The target was the small subunit of assimilatory nitrite reductase (NAD(P)H) from Nitrososphaeria.

Target sequence: MIFDTGLKLNELKENSFEKITVEREEILIGKRNNRIYAFNNRCPHKGASLSKGSFLGDKVVCYMHGYEYNIFTGKLENMKSWKKDETWIEQNEQWRHSDDLKIYKIHLNDEKILVEI

Starting nanobody sequence: QVQLVESGGGLVQAGGSLRLSCAASGFTLTPINMAWFRRAPGKEREFVAAIIWGEDNPFYTDSVKGRFTISRDHAKNTVSLQMNSLRPEDTAVYYCAARTYYDSDTDESRFDYWGQGTRVTVSA

The two are predicted to dock like this:
């Protein structure tokens, strides 16, 4: 289903994002390297807010455990920063598991940004 | 019913110019990305150029940069490809493609709507 985000295309500035809630989903919509992205704010690993994280190239880095996801494809690409924390040894494979980041399709109606959920 | 209709193909001598047009109709959502692909004889279909609604930064495959210009008619979901300094290797069937969602990936599997193609032949 396709929903109005309340955002317009000209409101997205390079290297910035807006956090919105649509149908109980928190979504980050932004622009990076002149490309628009939309992904779920909740880290697929343990639900941390990705809006509190950082960006590295085309990836978002979760602040809690350092998991890295491609912001355009959603692919889990790296857990490297996670290894600097000594708690690494205390987790099993199931705890370390993460799905890919949920990516949303963006549509337009005139200048209004719509999101497909 | 969505339709993409290409026009402007034909036979041209090397060094010449052609302008292709693609008329889009039947869309209920804005076709955000419109693109041109081409298929040369015996080759796979390849990306040529794309333009995104509301942005002035078209994207081109390297072999056509500086020779081809994609433009979008602000009025009617029409995209054009101005092809200058044509070479025999530009001989292909040229296809208009579109999608209604934003995506920067140029792979052909990421486009949902296709025209039937228009043939361009560049002779020596």
């Amino acid at each position: 289903m396709i929903f109005d985000t309340g955002l317009k295309l000209n409101e997205l500035k390079e290297n910035s994002f807006e956090k919105i809630t649509v149908e109980r989903e928190e979504i980050l919509i932004g622009k990076r390297n002149n490309r628009i992205y939309a992904f779920n704010n909740r880290c697929p690993h343990k639900g941390a807010s990705l809006s509190k994280g950082s960006f590295l190239g085309d990836k978002v880095v979760c602040y809690m455990h350092g998991y890295e996801y491609n912001i355009f494809t959603g692919k889990l690409e790296n857990m490297k920063s996670w290894k600097k924390d000594e708690t690494w040894i205390e987790q099993n494979e199931q705890w370390r598991h993460s799905d890919d980041l949920k990516i949303y399709k963006i549509h337009l109606n005139d200048e209004k940004i719509l999101v497909e959920i | 019913q969505v339709q993409l209709v290409e026009s402007g193909g034909g036979l041209v001598q090397a060094g010449g110019s052609l302008r292709l047009s693609c008329a889009a109709s039947g869309f209920t959502l804005t076709p955000i990305n419109m693109a041109w692909f081409r298929r040369a004889p015996g080759k796979e279909r390849e990306f040529v150029a794309a333009i995104i609604w509301g942005e002035d930064n078209p994207f081109y495959t390297d072999s056509v940069k500086g020779r081809f210009t994609i433009s979008r008619d602000h009025a009617k979901n029409t995209v054009s490809l101005q092809m200058n300094s044509l070479r025999p290797e530009d001989t292909a069937v040229y296809y208009c493609a579109a999608r209604t969602y934003y995506d920067s990936d140029t792979d052909e599997s990421r486009f949902d709507y296709w025209g039937q193609g228009t043939r361009v032949t560049v002779s020596a």

None of these binders was made or assayed, and all structures and effects on binding are computed predictions.

The first variant carried the swap T30K in the binder's CDR1 (residues are numbered sequentially along each chain). T30 lay against target L108 and hydrogen-bonded to its backbone through both its own backbone and its hydroxyl. The swap was predicted to impair binding, and the starting design remained the baseline. The variant could not be placed reliably on the target, but lysine probably could not reproduce the short hydroxyl bond.

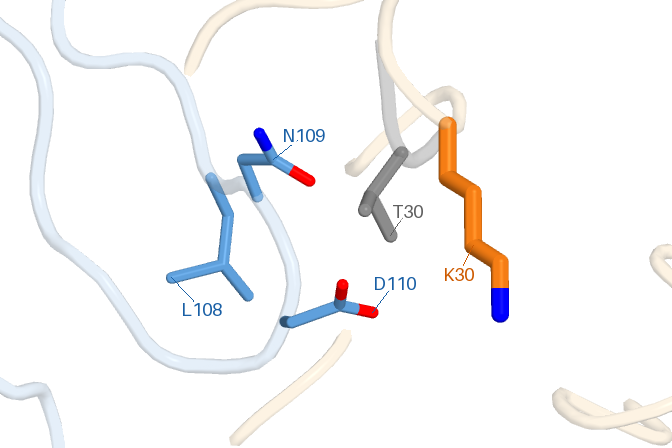
T30K beside target L108, N109 and D110, with the old side chain gray, the new one orange and target residues blue. Here and below, any dashes link polar atoms that lie close in one sampled model; the text follows the consensus of the predictions, so the two can differ.

The next variant combined E55R in CDR2 with Y101K in CDR3. E55 had only grazed target N34, whereas Y101 rested against target K105 and H107. The pair ranked far worse than the baseline and gave no dependable model of the complex. Replacing an aromatic ring with a positive charge beside target K105 was a plausible cause, although the effects of the two swaps could not be separated.

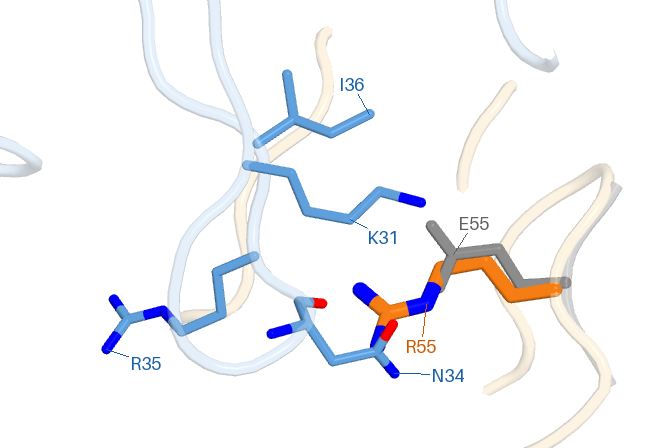
E55R near target K31, N34, R35 and I36, with the variant laid onto the baseline's pose.

T30G removed the threonine side chain that touched target L108 and bonded to its backbone. This was predicted to be very harmful, and the binder's placement became uncertain. Glycine offers neither a hydroxyl nor a packing surface, and its flexibility may also have loosened the backbone pairing with L108, which would explain a larger penalty than lysine incurred.

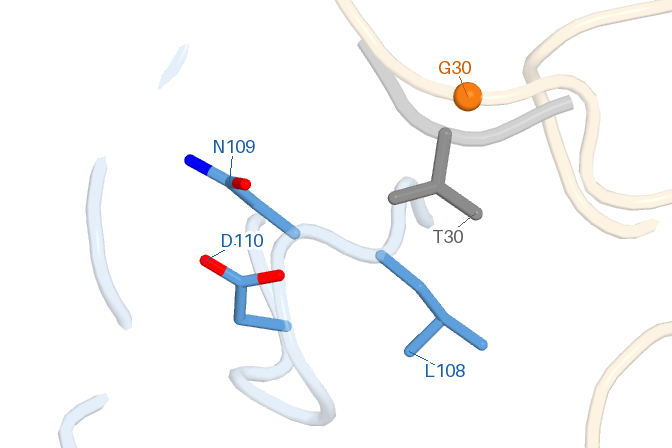
T30G with target L108, N109 and D110.

I32V and S104D were made together. In the baseline, binder I32 contacted target H107 and L108, and binder S104 formed a hydrogen bond with target R35. The variant ranked worse, with no trustworthy structure to show why. Aspartate might have been expected to pair with the arginine, but any such benefit was apparently outweighed, perhaps because the shorter valine filled less space against the target.

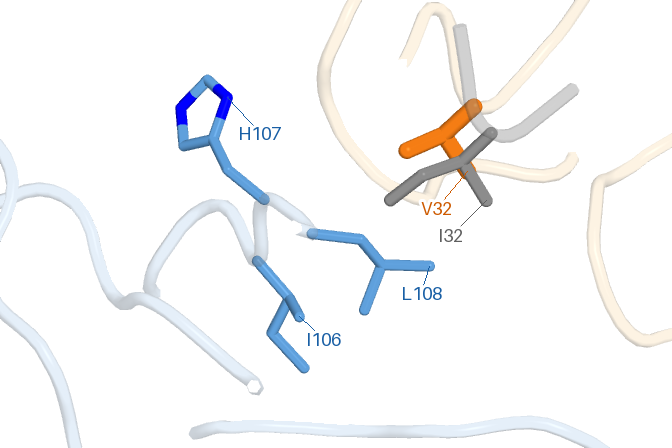
I32V beside target I106, H107 and L108.

Y101D placed a short acidic side chain where the binder's tyrosine had lain along target K105 and H107. It was predicted to impair binding severely. No well-defined complex emerged, but the result suggested that an opposite charge near K105 could not replace a broad ring in contact with the lysine's carbon chain and the histidine.

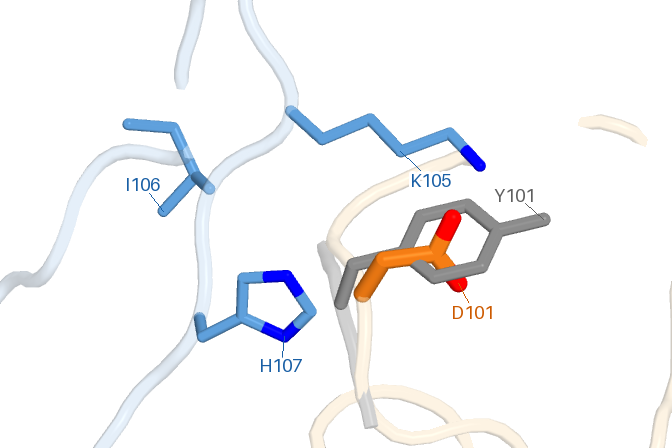
Y101D with target K105, I106 and H107.

Another variant paired T30V with T100N. Binder T30 made its hydrogen bonds to target L108, while the backbone of binder T100 bonded to target H107. Together the swaps were predicted to be harmful, and the new contacts could not be established. Valine has the shape of threonine without its hydroxyl, so the result was consistent with a role for that group, though T100N may have contributed.

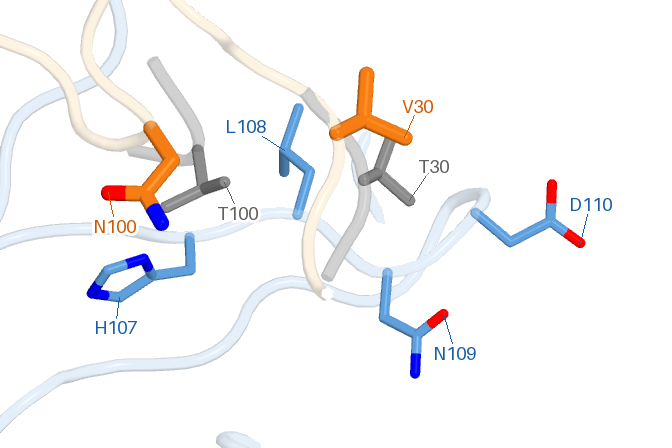
T100N and T30V near target H107, L108, N109 and D110.

Two CDR2 swaps, W53Y and P58G, came next. W53 leaned on target L108, and P58 had no persistent contact with the target. This variant ranked better and became the baseline, carrying both swaps forward. Y53 kept the L108 contact, reached target L9 and formed a hydrogen bond with target E111, while G58 still made no steady contact. Elsewhere, binder Y102 lost its contact with target R35 and its bond to the backbone of target I36. Tyrosine plausibly suited a site where leucines adjoin a carboxylate, but a more flexible loop after the loss of proline could also have mattered.

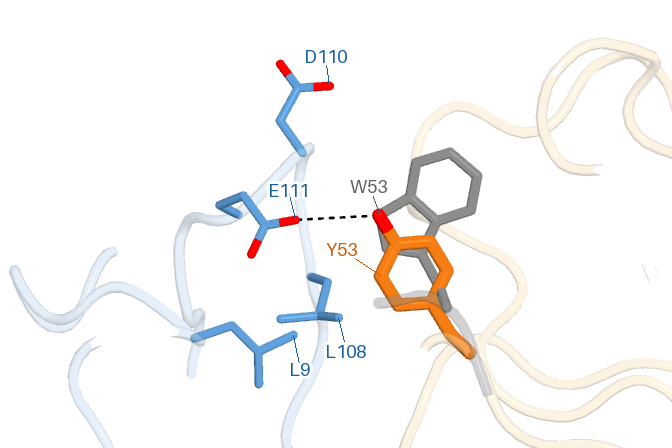
W53Y among target L9, L108, D110 and E111.

L29Y and Y53R were then introduced together. Binder L29 sat against target H107, and Y53 touched target L9 and L108 while bonding to E111. The combination was predicted to impair binding greatly, leaving no reliable binding geometry. Tyrosine may have been too bulky at position 29, and arginine may have fitted the leucines less well than a ring, but this variant alone could not apportion the loss.

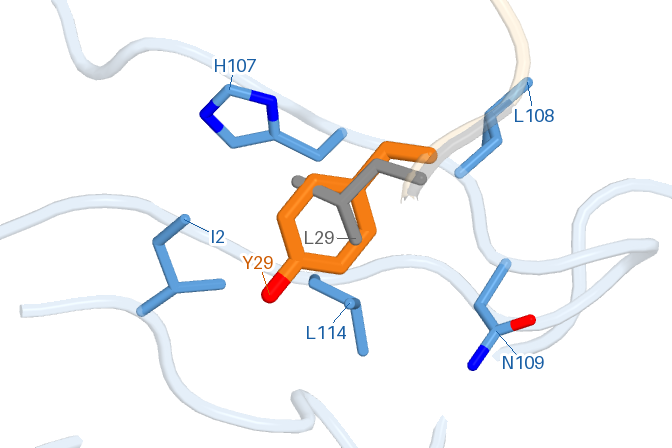
L29Y with target I2, H107, L108, N109 and L114.

Y101E exchanged the ring that covered target K105 and H107 for glutamate. The resulting design ranked far worse, and its position on the target was unresolved. Despite its longer reach, glutamate fared much as aspartate had, which strengthened the inference that this site tolerated charged replacements poorly.

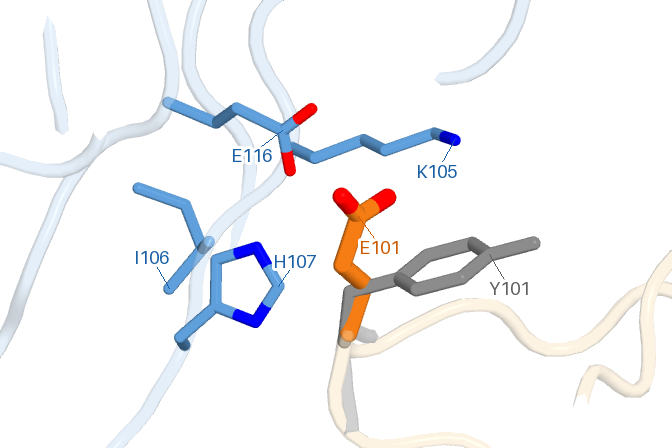
Y101E near target K105, I106, H107 and E116, with the variant laid onto the baseline's pose.

R99N altered a CDR3 residue that had no lasting contact with the target. The swap was predicted to improve binding and was kept in the baseline. N99 made no steady contact either, and the only other change was that binder I32 ceased to touch target H107. The contacts therefore did not explain the gain; an indirect effect on loop shape or charge was possible.

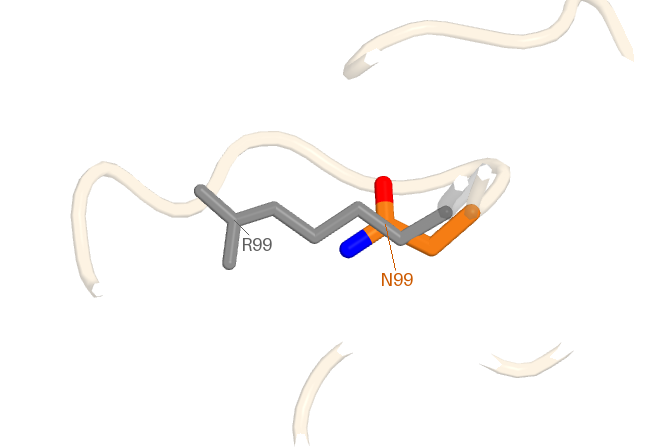
R99N in the binder, with no target residue close enough to be drawn.

T28L was combined with Y101S. Binder T28 had only brushed target N109, while Y101 lay over target K105 and H107. The pair was predicted to be harmless, ranking about level with the baseline, and was not carried forward. The binder, however, adopted a different pose. L28 met target L9 and bonded through its backbone to target N34, and S101 touched target I106 and bonded to its backbone. These contacts may have offset the loss of the ring, so the result did not show that serine sufficed in the original pose.

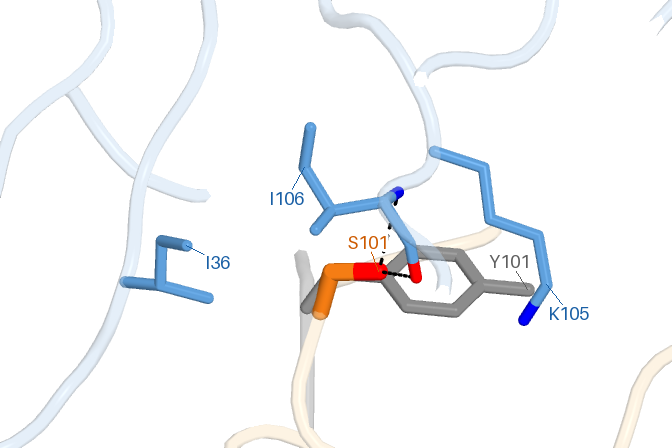
Y101S near target I36, K105 and I106, with the old binder laid onto the new pose.

L29I replaced the leucine beside target H107 with its isomer. Conservative as it appeared, the swap ranked far worse, and no convincing complex was obtained. Isoleucine branches closer to the backbone, so the likely difficulty was one of shape, either against the histidine or within CDR1 itself.

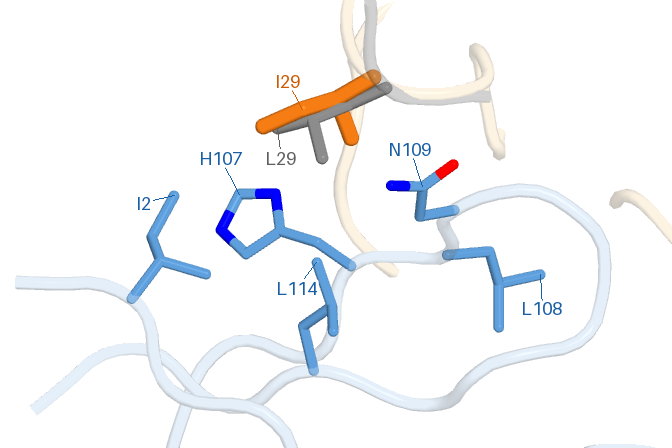
L29I with target I2, H107, L108, N109 and L114.

S104Y enlarged the CDR3 serine that hydrogen-bonded to target R35. It was predicted to be helpful and joined the baseline. Binder Y104 now rested against target R35 and F72 and formed a hydrogen bond with the backbone of target I36. The gain probably arose because the ring covered surface beyond the reach of serine while still presenting a hydroxyl to a polar partner.

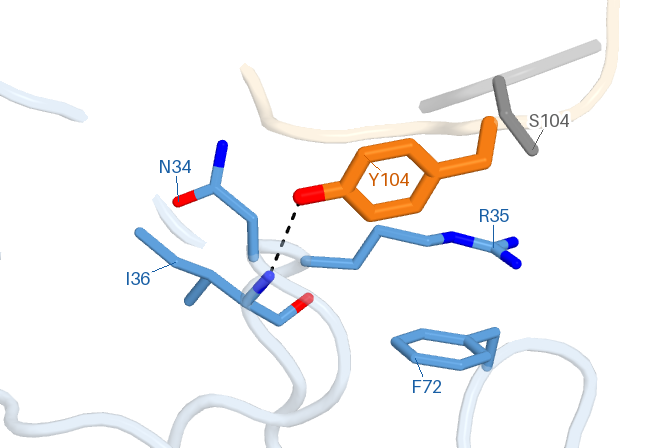
S104Y beside target N34, R35, I36 and F72.

Y53R was next made alone. In this baseline, binder Y53 contacted target L108 and bonded to target E111. Arginine ranked worse. It retained the L108 contact but formed no bond with E111, despite their opposite charges, which suggested that the rigid tyrosine positioned its polar group better than a flexible side chain could.

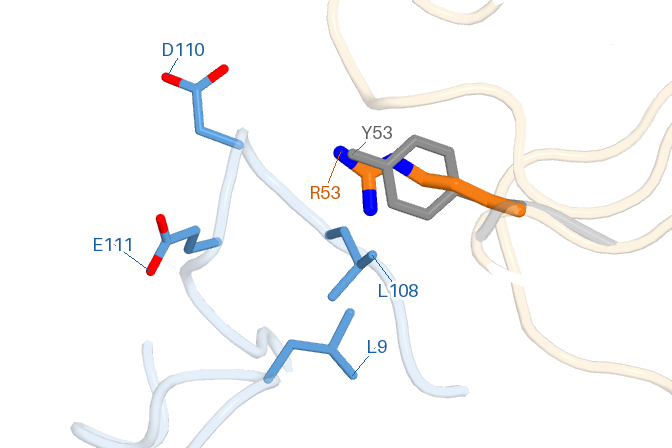
Y53R among target L9, L108, D110 and E111.

A further variant joined L29I to Y104W. Binder L29 touched target H107, and binder Y104 engaged target R35, F72 and the backbone of I36. The two swaps were predicted to be very harmful. I29 still reached H107, but W104 kept only the R35 contact, losing both F72 and the hydrogen bond, the latter presumably for want of the hydroxyl. Since L29I alone had already carried a large penalty, the share due to tryptophan remained unclear.

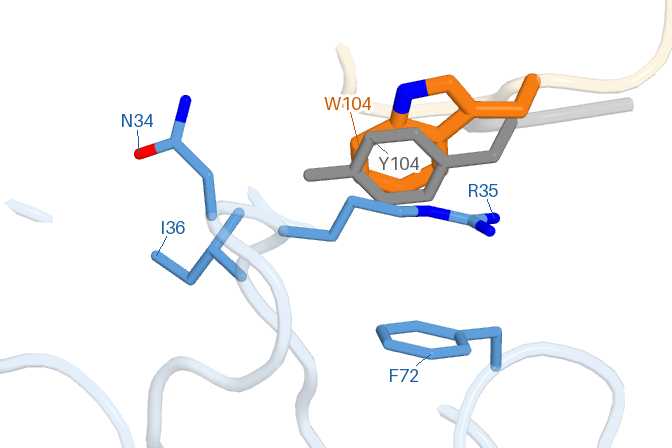
Y104W with target N34, R35, I36 and F72.

T28G and Y102N were applied together. Binder T28 made only glancing contact with target N109, whereas binder Y102 nestled against target I36, I106 and L108 and paired its backbone with that of I106. The variant was predicted to impair binding. G28 had no steady contact, and N102 kept the backbone pairing, touched I36 and I106 and bonded to both their backbones, but no longer reached L108.

The rest of the interface also shifted. The hydroxyl bond of binder T30 moved from the backbone of target L108 to that of D110, and binder T100 lost a side-chain bond to target H107, while binder I32 and I52 gained contacts with target H107 and R35, respectively. The added polar bonds may have been a poor exchange for the ring's hydrophobic contact, although glycine could also have unsettled CDR1.

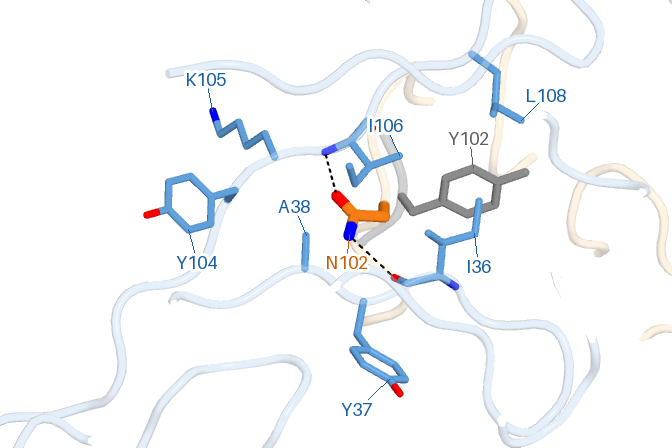
Y102N with nearby target residues, including I36, K105, I106 and L108.

Y101S, this time on its own, removed the ring lying against target K105 and H107. It ranked worse than the baseline. S101 still touched K105 but lost H107, and a renewed contact between binder I32 and that histidine evidently did not compensate. The earlier tolerance of serine may thus have depended on T28L and the altered pose, though the baseline also differed.

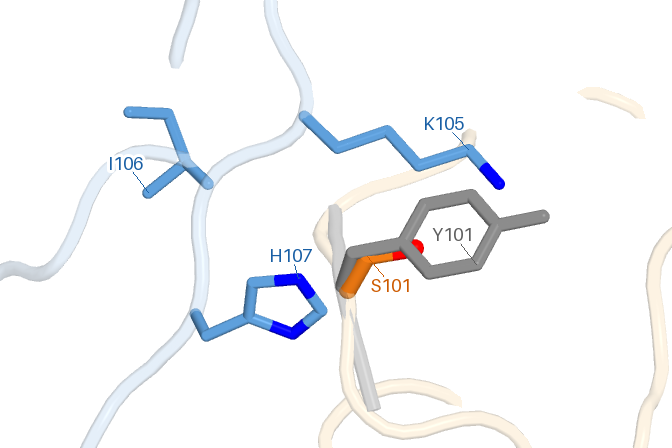
Y101S beside target K105, I106 and H107.

The best design overall was the baseline carrying W53Y, P58G, R99N and S104Y. It ranked far better than the starting nanobody, and its interface was predicted with moderate confidence.

Final sequence: QVQLVESGGGLVQAGGSLRLSCAASGFTLTPINMAWFRRAPGKEREFVAAIIYGEDNGFYTDSVKGRFTISRDHAKNTVSLQMNSLRPEDTAVYYCAANTYYDYDTDESRFDYWGQGTRVTVSA

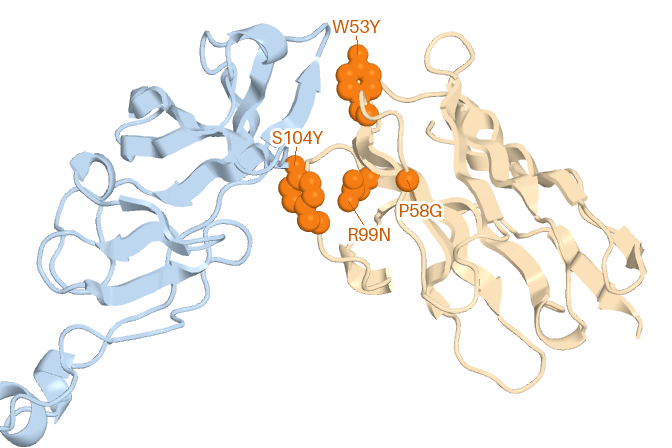
The final complex, with the target pale blue, the binder pale orange and side chains that differ from the start as orange spheres.

Taken together, the predictions favored a binder that held the target's K105 to L108 segment through backbone hydrogen bonds and closely fitted side chains. In CDR1 they favored leucine at position 29 against target H107, and threonine at 30 with its hydroxyl directed to the backbone of target L108. In CDR3 they favored tyrosine at 101, spanning target K105 and H107. Binder I32, T100 and Y102 completed this core, although each was changed only alongside another residue. On the flanks, tyrosine was preferred at binder positions 53 and 104, apparently because it combined a ring, against target L108 in one case and R35 and F72 in the other, with a hydroxyl for target E111 or the backbone of I36. Asparagine was favored at binder position 99 without any steady contact, while the contribution of G58 was never isolated.

The predictions disfavored isoleucine at binder position 29, loss of the threonine at 30, and small or, above all, charged residues at 101. They also gave no support to trading an interface tyrosine for a charged side chain merely because an opposite charge lay nearby on the target.